The target is a DUF1569 domain-containing protein from a Flavobacteriales bacterium. Its binding site combines a greasy helical surface, rich in phenylalanine, with neighbouring loops that expose backbone groups for hydrogen bonding.

Target sequence: MYLDSNNIEKYLKRLDENSFPKWGTLNPSQMLFHCNTFIEVSLGRKKMSFITRIFSRLFFRYLFLKYLNYIDFNINKFKRNSATLPIFKIFPKAIDLDNEKKRLIKIYKKVEEINTDNVIHQMYGQISSLELKKLVRFHTSYHFNQFGLFS

The starting design was a 65-residue minibinder: MSEKEKEVLLDFVSIAVMFYLAYRFFGIPYNYDKLKDFFKAFGKKNGFDFTDEELDEELEKYLYV

A model of the two together, with the target as the first chain:
Amino acid sequence: MYLDSNNIEKYLKRLDENSFPKWGTLNPSQMLFHCNTFIEVSLGRKKMSFITRIFSRLFFRYLFLKYLNYIDFNINKFKRNSATLPIFKIFPKAIDLDNEKKRLIKIYKKVEEINTDNVIHQMYGQISSLELKKLVRFHTSYHFNQFGLFS
Amino acid sequence: MSEKEKEVLLDFVSIAVMFYLAYRFFGIPYNYDKLKDFFKAFGKKNGFDFTDEELDEELEKYLYV
Repeated sequence: MYLDSNNIEKYLKRLDENSFPKWGTLNPSQMLFHCNTFIEVSLGRKKMSFITRIFSRLFFRYLFLKYLNYIDFNINKFKRNSATLPIFKIFPKAIDLDNEKKRLIKIYKKVEEINTDNVIHQMYGQISSLELKKLVRFHTSYHFNQFGLFS
Repeated sequence: MSEKEKEVLLDFVSIAVMFYLAYRFFGIPYNYDKLKDFFKAFGKKNGFDFTDEELDEELEKYLYV
């Protein structure tokens, strides 16, 4: 399945307040907030702490990016029940599901529209815009699959 | 908890998660107790008294995604 700005709204229509994840502890609103926050950090719209950025480049740039390329960004080859950095799981007390859907539709399209050659990612360092798009698609697709939105 | 104390705690959790993921995905070992001891000492130098229980409980919040 190839998640893009043309089909993302179709899959989001399958998600409601009563949806349950296949694994993990996120509810539907938290999952979308988590996905939106990952993209915001990826675009530099939300800042990671200096110390977290330094360590992220050691671990994510030199281990996880190589691993993701090895599995060809295939969500079915990635381990479930993983872990996340705190910045991606600090949730407000109330999250509006429909608002998060609208935010994700807009920001996902903005990622697809990036046409620069390279970007600086807070976790991964200097990467191509193609790698940025693959990372965003991988992360969003992992969580859409987590909630059965592709099935 | 102050904003500064919260920042230090979340930096600990971020680093601990990264070591955990490297272990889980690649089998790279690490000494969690020594990591906690480092952050307790760092916290104390900045006026914070983190306990093992506080560090363990905060980390647990981020492990099952």

All structures and outcomes here were computed, so they reflect predicted interfaces and not measured affinities. Each step made one or two substitutions in the parent sequence, meaning the best design up to that point, and was compared with it.

The first step combined S14P and L21V in the binder's first helix. Ser14 had hydrogen-bonded to the target's Thr52, and Leu21 had rested against its Phe64 and Ala83. Predicted binding was far weaker, and the variant could not be placed reliably on the target. Proline disrupts helices and valine is shorter than leucine, so either could have contributed.

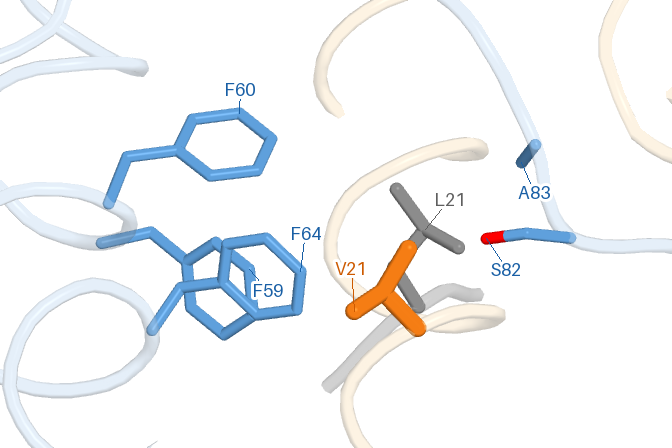
L21V near the target's Phe60, Phe64 and Ala83, with the old side chain gray, the new one orange and target residues blue. Dashes in these pictures mark polar contacts in a single prediction; the text follows the consensus of the predictions, so the two can differ.

Next came M18V and L63I. The binder's Met18 had nestled among the target's Phe55, Ser56, Phe59, Phe60 and Leu85, while its Leu63 only grazed Ser82 and Ala83. The computed verdict was a large loss. Ile63 touched Ala83, but Val18 reached only Phe59, suggesting that a short, branched side chain could not fill methionine's space.

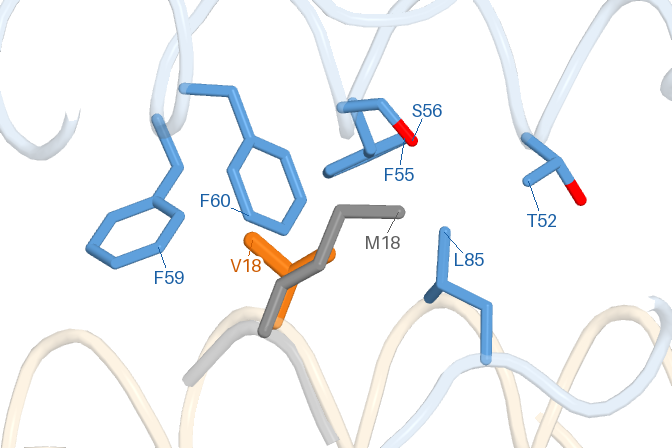
M18V among the target's Phe55, Ser56, Phe59, Phe60 and Leu85.

Y62W changed a residue in the binder's third helix that had lain against the target's Thr84, Pro86 and Lys89 and shared a backbone hydrogen bond with Thr84. In this binder, the substitution reduced predicted binding. Tryptophan kept Pro86 and Lys89 but lost Thr84, perhaps because its larger ring shifted the backbone.

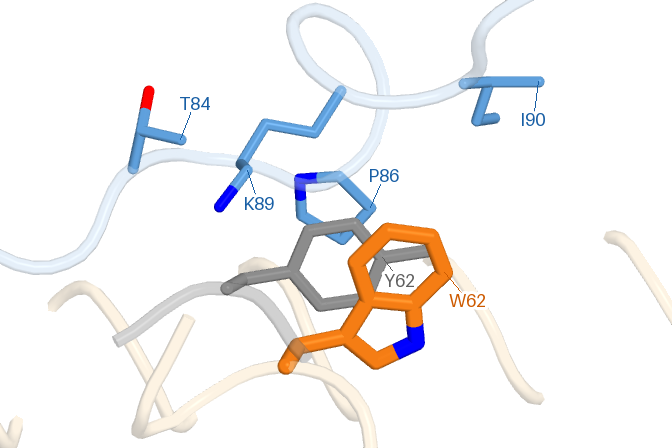
Y62W beside the target's Thr84, Pro86 and Lys89.

L10E and Y64F followed. The binder's Leu10 had touched the target's Pro86, and Tyr64, in the binder's tail, had made backbone hydrogen bonds with Thr25 and Ser82. The pair weakened modelled binding. Glu10 hardly reached Pro86, and Phe64 in the binder lost the Thr25 bond. A charge at a greasy contact or a looser tail could explain the drop.

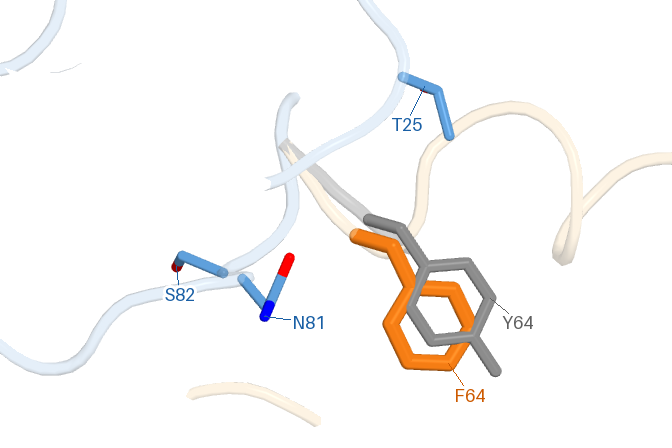
Y64F near the target's Thr25, Asn81 and Ser82.

L21M replaced the first-helix leucine that sat against the target's Phe64 and Ala83. Binding was predicted to be stronger, and this variant became the parent sequence. Met21 kept those neighbours and added Phe60 and Ser82. Its longer, flexible chain probably fitted between the aromatic rings better.

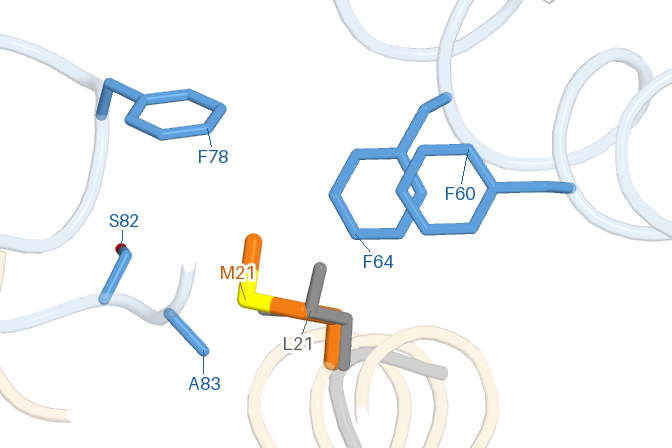
L21M among the target's Phe60, Phe64, Ser82 and Ala83.

The next step paired R24E with Y64H. The binder's Arg24 had hydrogen-bonded to the backbone of the target's Arg80 and Asn81, while Tyr64 held Thr25 and Ser82. The predicted result was roughly neutral, so the parent sequence stayed. Glu24 bonded through its backbone to Lys79, and His64 kept Thr25 while trading Ser82 for Asn81. Gains and losses may have cancelled.

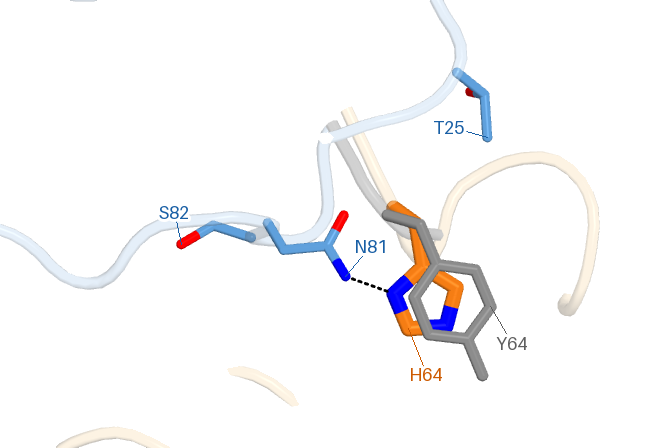
Y64H beside the target's Thr25, Asn81 and Ser82.

K61R altered a third-helix residue whose backbone hydrogen-bonded to the target's Lys89. It made little difference to expected binding and was not kept. Arg61 made the same bond, as one might expect when a contact does not involve the side chain.

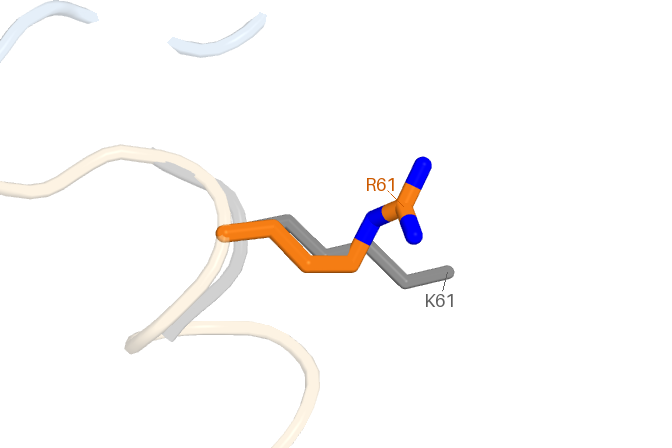
K61R, with no target residue close enough to be drawn.

K6R and Y64V then came together. The binder's Lys6 had no lasting contact with the target, and Tyr64 still made its backbone bonds to Thr25 and Ser82. The pair strengthened predicted binding, and both were carried forward. Arg6 only brushed the target's Ile90. Val64 settled against Thr25 and Asn81, with backbone bonds to Thr25 and Lys89, and the binder's Val65 gained Thr25, His143 and Gln146. A better-seated tail seemed the likelier cause, though neither substitution was tested alone.

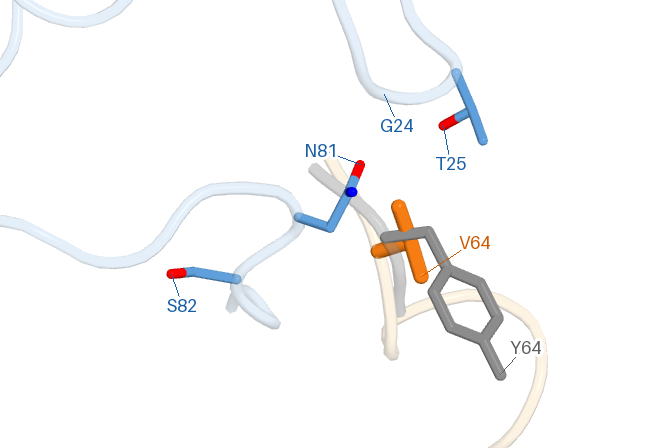
Y64V near the target's Gly24, Thr25, Asn81 and Ser82.

R24Y and F26L changed the end of the first helix. Arg24 had engaged the target's Lys79, Arg80 and Asn81, and Phe26 had lain against its Leu63, Phe64 and Tyr67. Modelled binding was about the same, and neither was kept. Tyr24 bonded to Lys79 and Arg80, while the smaller leucine lost the target's Phe64, so one change may have offset the other.

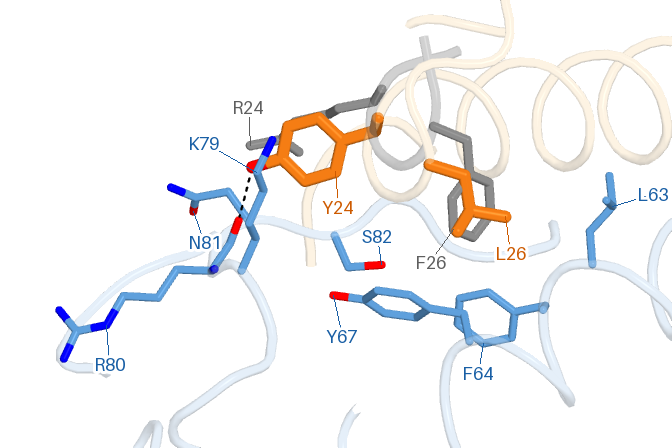
R24Y and F26L with the target's Leu63, Phe64, Tyr67 and Lys79 to Ser82.

I15L and M21F were next. The binder's Ile15 had touched the target's Phe55, and Met21 its Phe60, Phe64 and Ala83. The prediction was a large loss. Leu15 kept Phe55, but Phe21 no longer met Phe64. A rigid ring may have fitted poorly where methionine could bend, although I15L could share the blame.

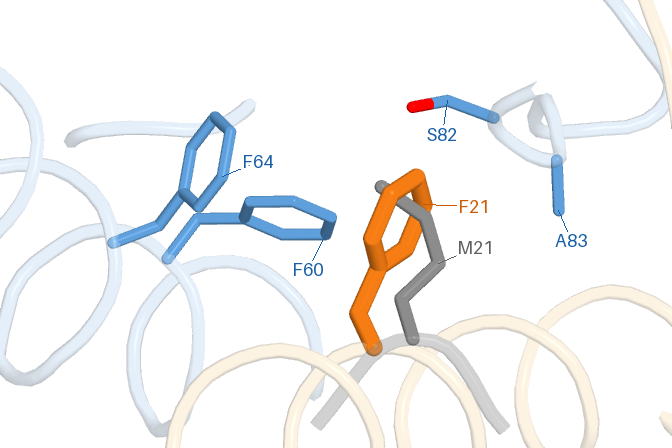
M21F among the target's Phe60, Phe64 and Ala83.

Another step combined F19H with F26L. The binder's Phe19 had rested on the target's Phe59, and Phe26 on its Leu63, Phe64 and Tyr67. Together they reduced predicted binding. His19 touched Phe55 and Phe59, but the leucine again missed Phe64, and the binder's Met18 lost Phe59 and Leu85. A more polar ring and a smaller side chain probably left this greasy surface less well covered.

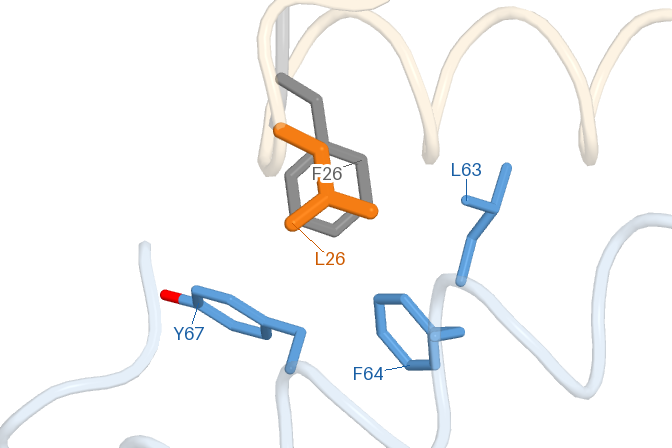
F26L beside the target's Leu63, Phe64 and Tyr67.

D11L and A22L both lay in the first helix. Asp11 had hydrogen-bonded to the target's Ser49 and Thr52 and touched Ile51, while Ala22 faced Phe59. The pair greatly weakened computed binding. Leu11 kept Ile51 but could not make the hydrogen bonds. Leu22 still met Phe59, yet the binder's Met18 and Phe19 lost it, which hinted at crowding.

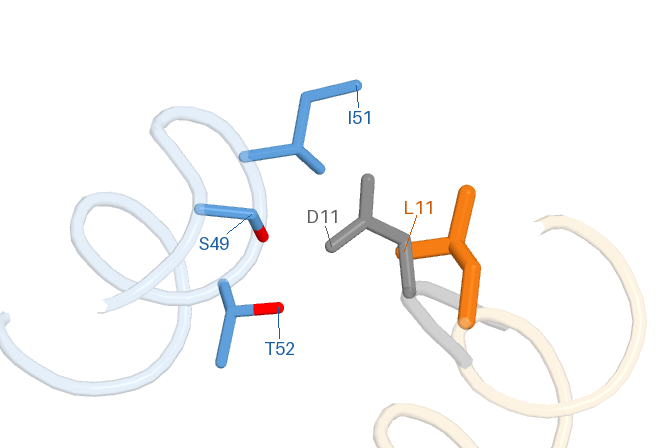
D11L near the target's Ser49, Ile51 and Thr52.

R24Y returned, this time with F25H. The binder's Arg24 had lain along the target's Lys79 to Asn81, and Phe25 had touched its Phe64, Tyr67, Phe78, Lys79 and Ser82. Predicted binding was stronger, and both joined the parent sequence. Tyr24 spread over Lys79, Asn81 and Ser82 and bonded to Lys79 and the Arg80 backbone. His25 kept Phe64 and Phe78 and hydrogen-bonded to Ser82. Rings bearing polar groups plausibly suited this border between greasy surface and loop, but the credit could not be divided.

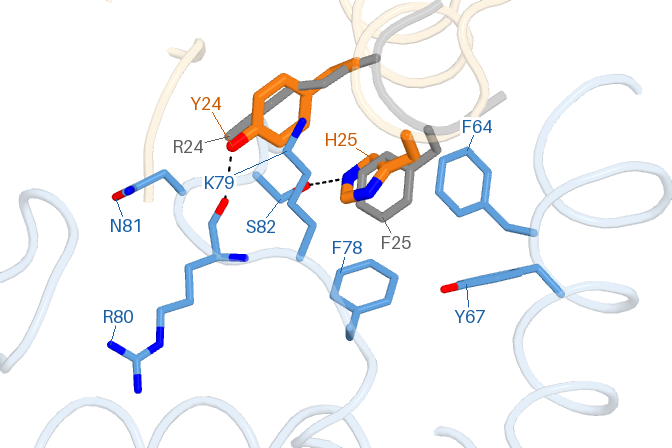
F25H and R24Y with the target's Phe64, Tyr67 and Phe78 to Ser82.

Y24F and V65E followed. The binder's Tyr24 had bonded to the target's Lys79 and Arg80, and its terminal Val65 had sat among Leu26, Thr84, Lys89 and His143. The computed verdict was a loss. Phe24 stayed against the loop without either hydrogen bond. Glu65 bonded to the target's His34 and His143, but the tail lost its hold on Thr25. The new bonds apparently did not repay what was lost at the two positions.

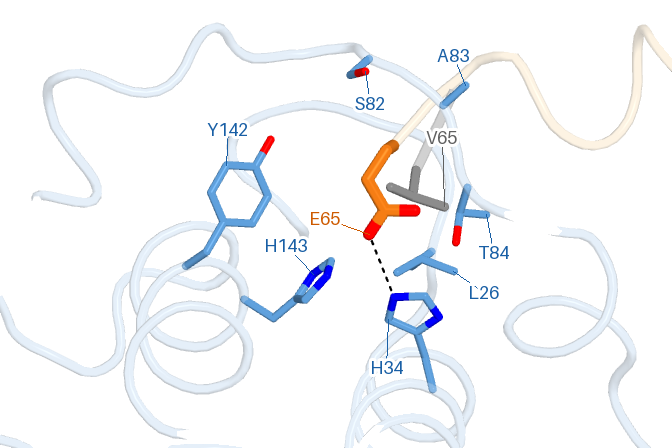
V65E near the target's Leu26, His34, Thr84 and His143.

I15Y replaced the first-helix isoleucine that touched the target's Phe55. It reduced expected binding. Tyr15 still met Phe55, but the binder's Phe19 lost Phe59 and its Val65 lost a backbone bond with Thr25. The bulkier ring may have nudged the binder out of place.

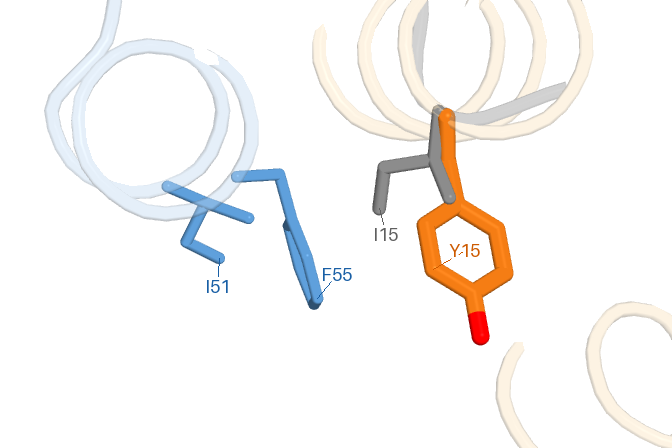
I15Y beside the target's Ile51 and Phe55.

V64T changed the tail valine that rested against the target's Thr25 and Asn81. It weakened predicted binding. Thr64 kept the backbone bonds to Thr25 and Lys89 but lost contact with Asn81. The two side chains have nearly the same shape, so this spot seemed to prefer a methyl group to a hydroxyl.

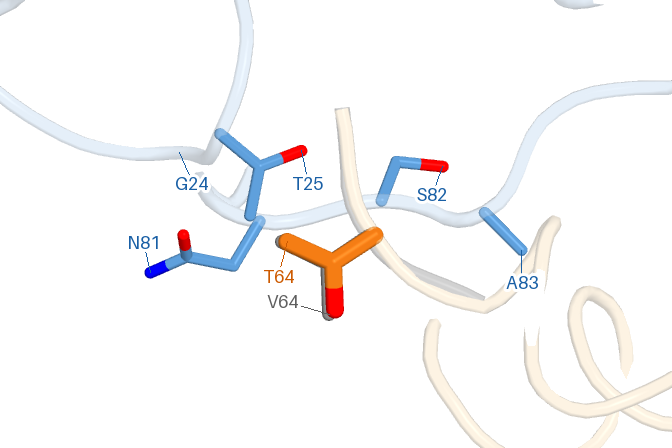
V64T near the target's Thr25, Asn81 and Ser82.

M18E altered the binder methionine surrounded by the target's Phe55, Ser56, Phe59, Phe60 and Leu85. Predicted binding was far weaker, and no dependable bound arrangement emerged. Burying a negative charge among those mostly hydrophobic residues was probably too costly.

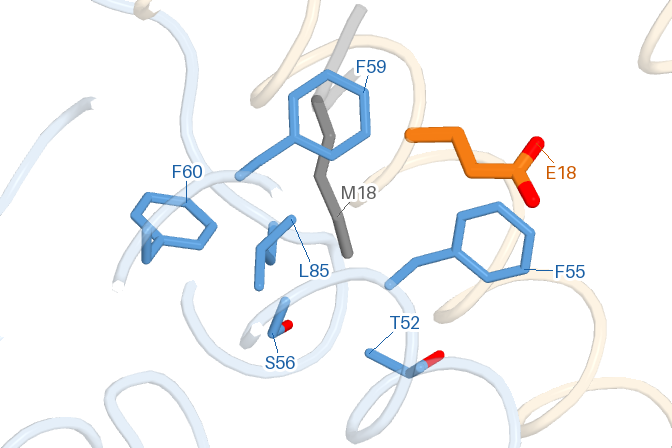
M18E laid onto the earlier design's pose, among the target's Phe55, Phe59, Phe60 and Leu85.

The best design overall carried K6R, L21M, R24Y, F25H and Y64V. It had a confidently modelled interface and was predicted to bind far better than the start.

Final sequence: MSEKEREVLLDFVSIAVMFYMAYYHFGIPYNYDKLKDFFKAFGKKNGFDFTDEELDEELEKYLVV

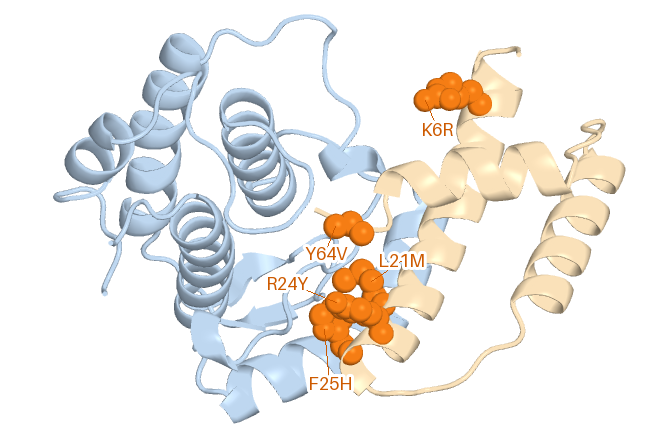
The final complex, with the target pale blue, the binder pale orange and side chains that differ from the start as orange spheres.

Against this target, the predictions favored a binder helix with flexible hydrophobic side chains, Met18 and Met21, reaching among the target's phenylalanines. Ile15, Phe19, a small Ala22 and Phe26 surrounded them, and Asp11 supplied hydrogen bonds at one edge. At the other, the binder's Tyr24 and His25 together suited the target loop from Phe78 to Ser82. Near the binder's end, the predictions favored Tyr62 and compact, nonpolar valines at 64 and 65, with backbone bonds to the target's loops.

The clearest things to avoid were a charge at binder position 18, larger rings at 15 or 62, and threonine at 64. Proline at 14, valine at 18 or 21, phenylalanine at 21 and leucine at 11 or 22 all appeared in large predicted losses, though only in pairs, so the case against each was less certain.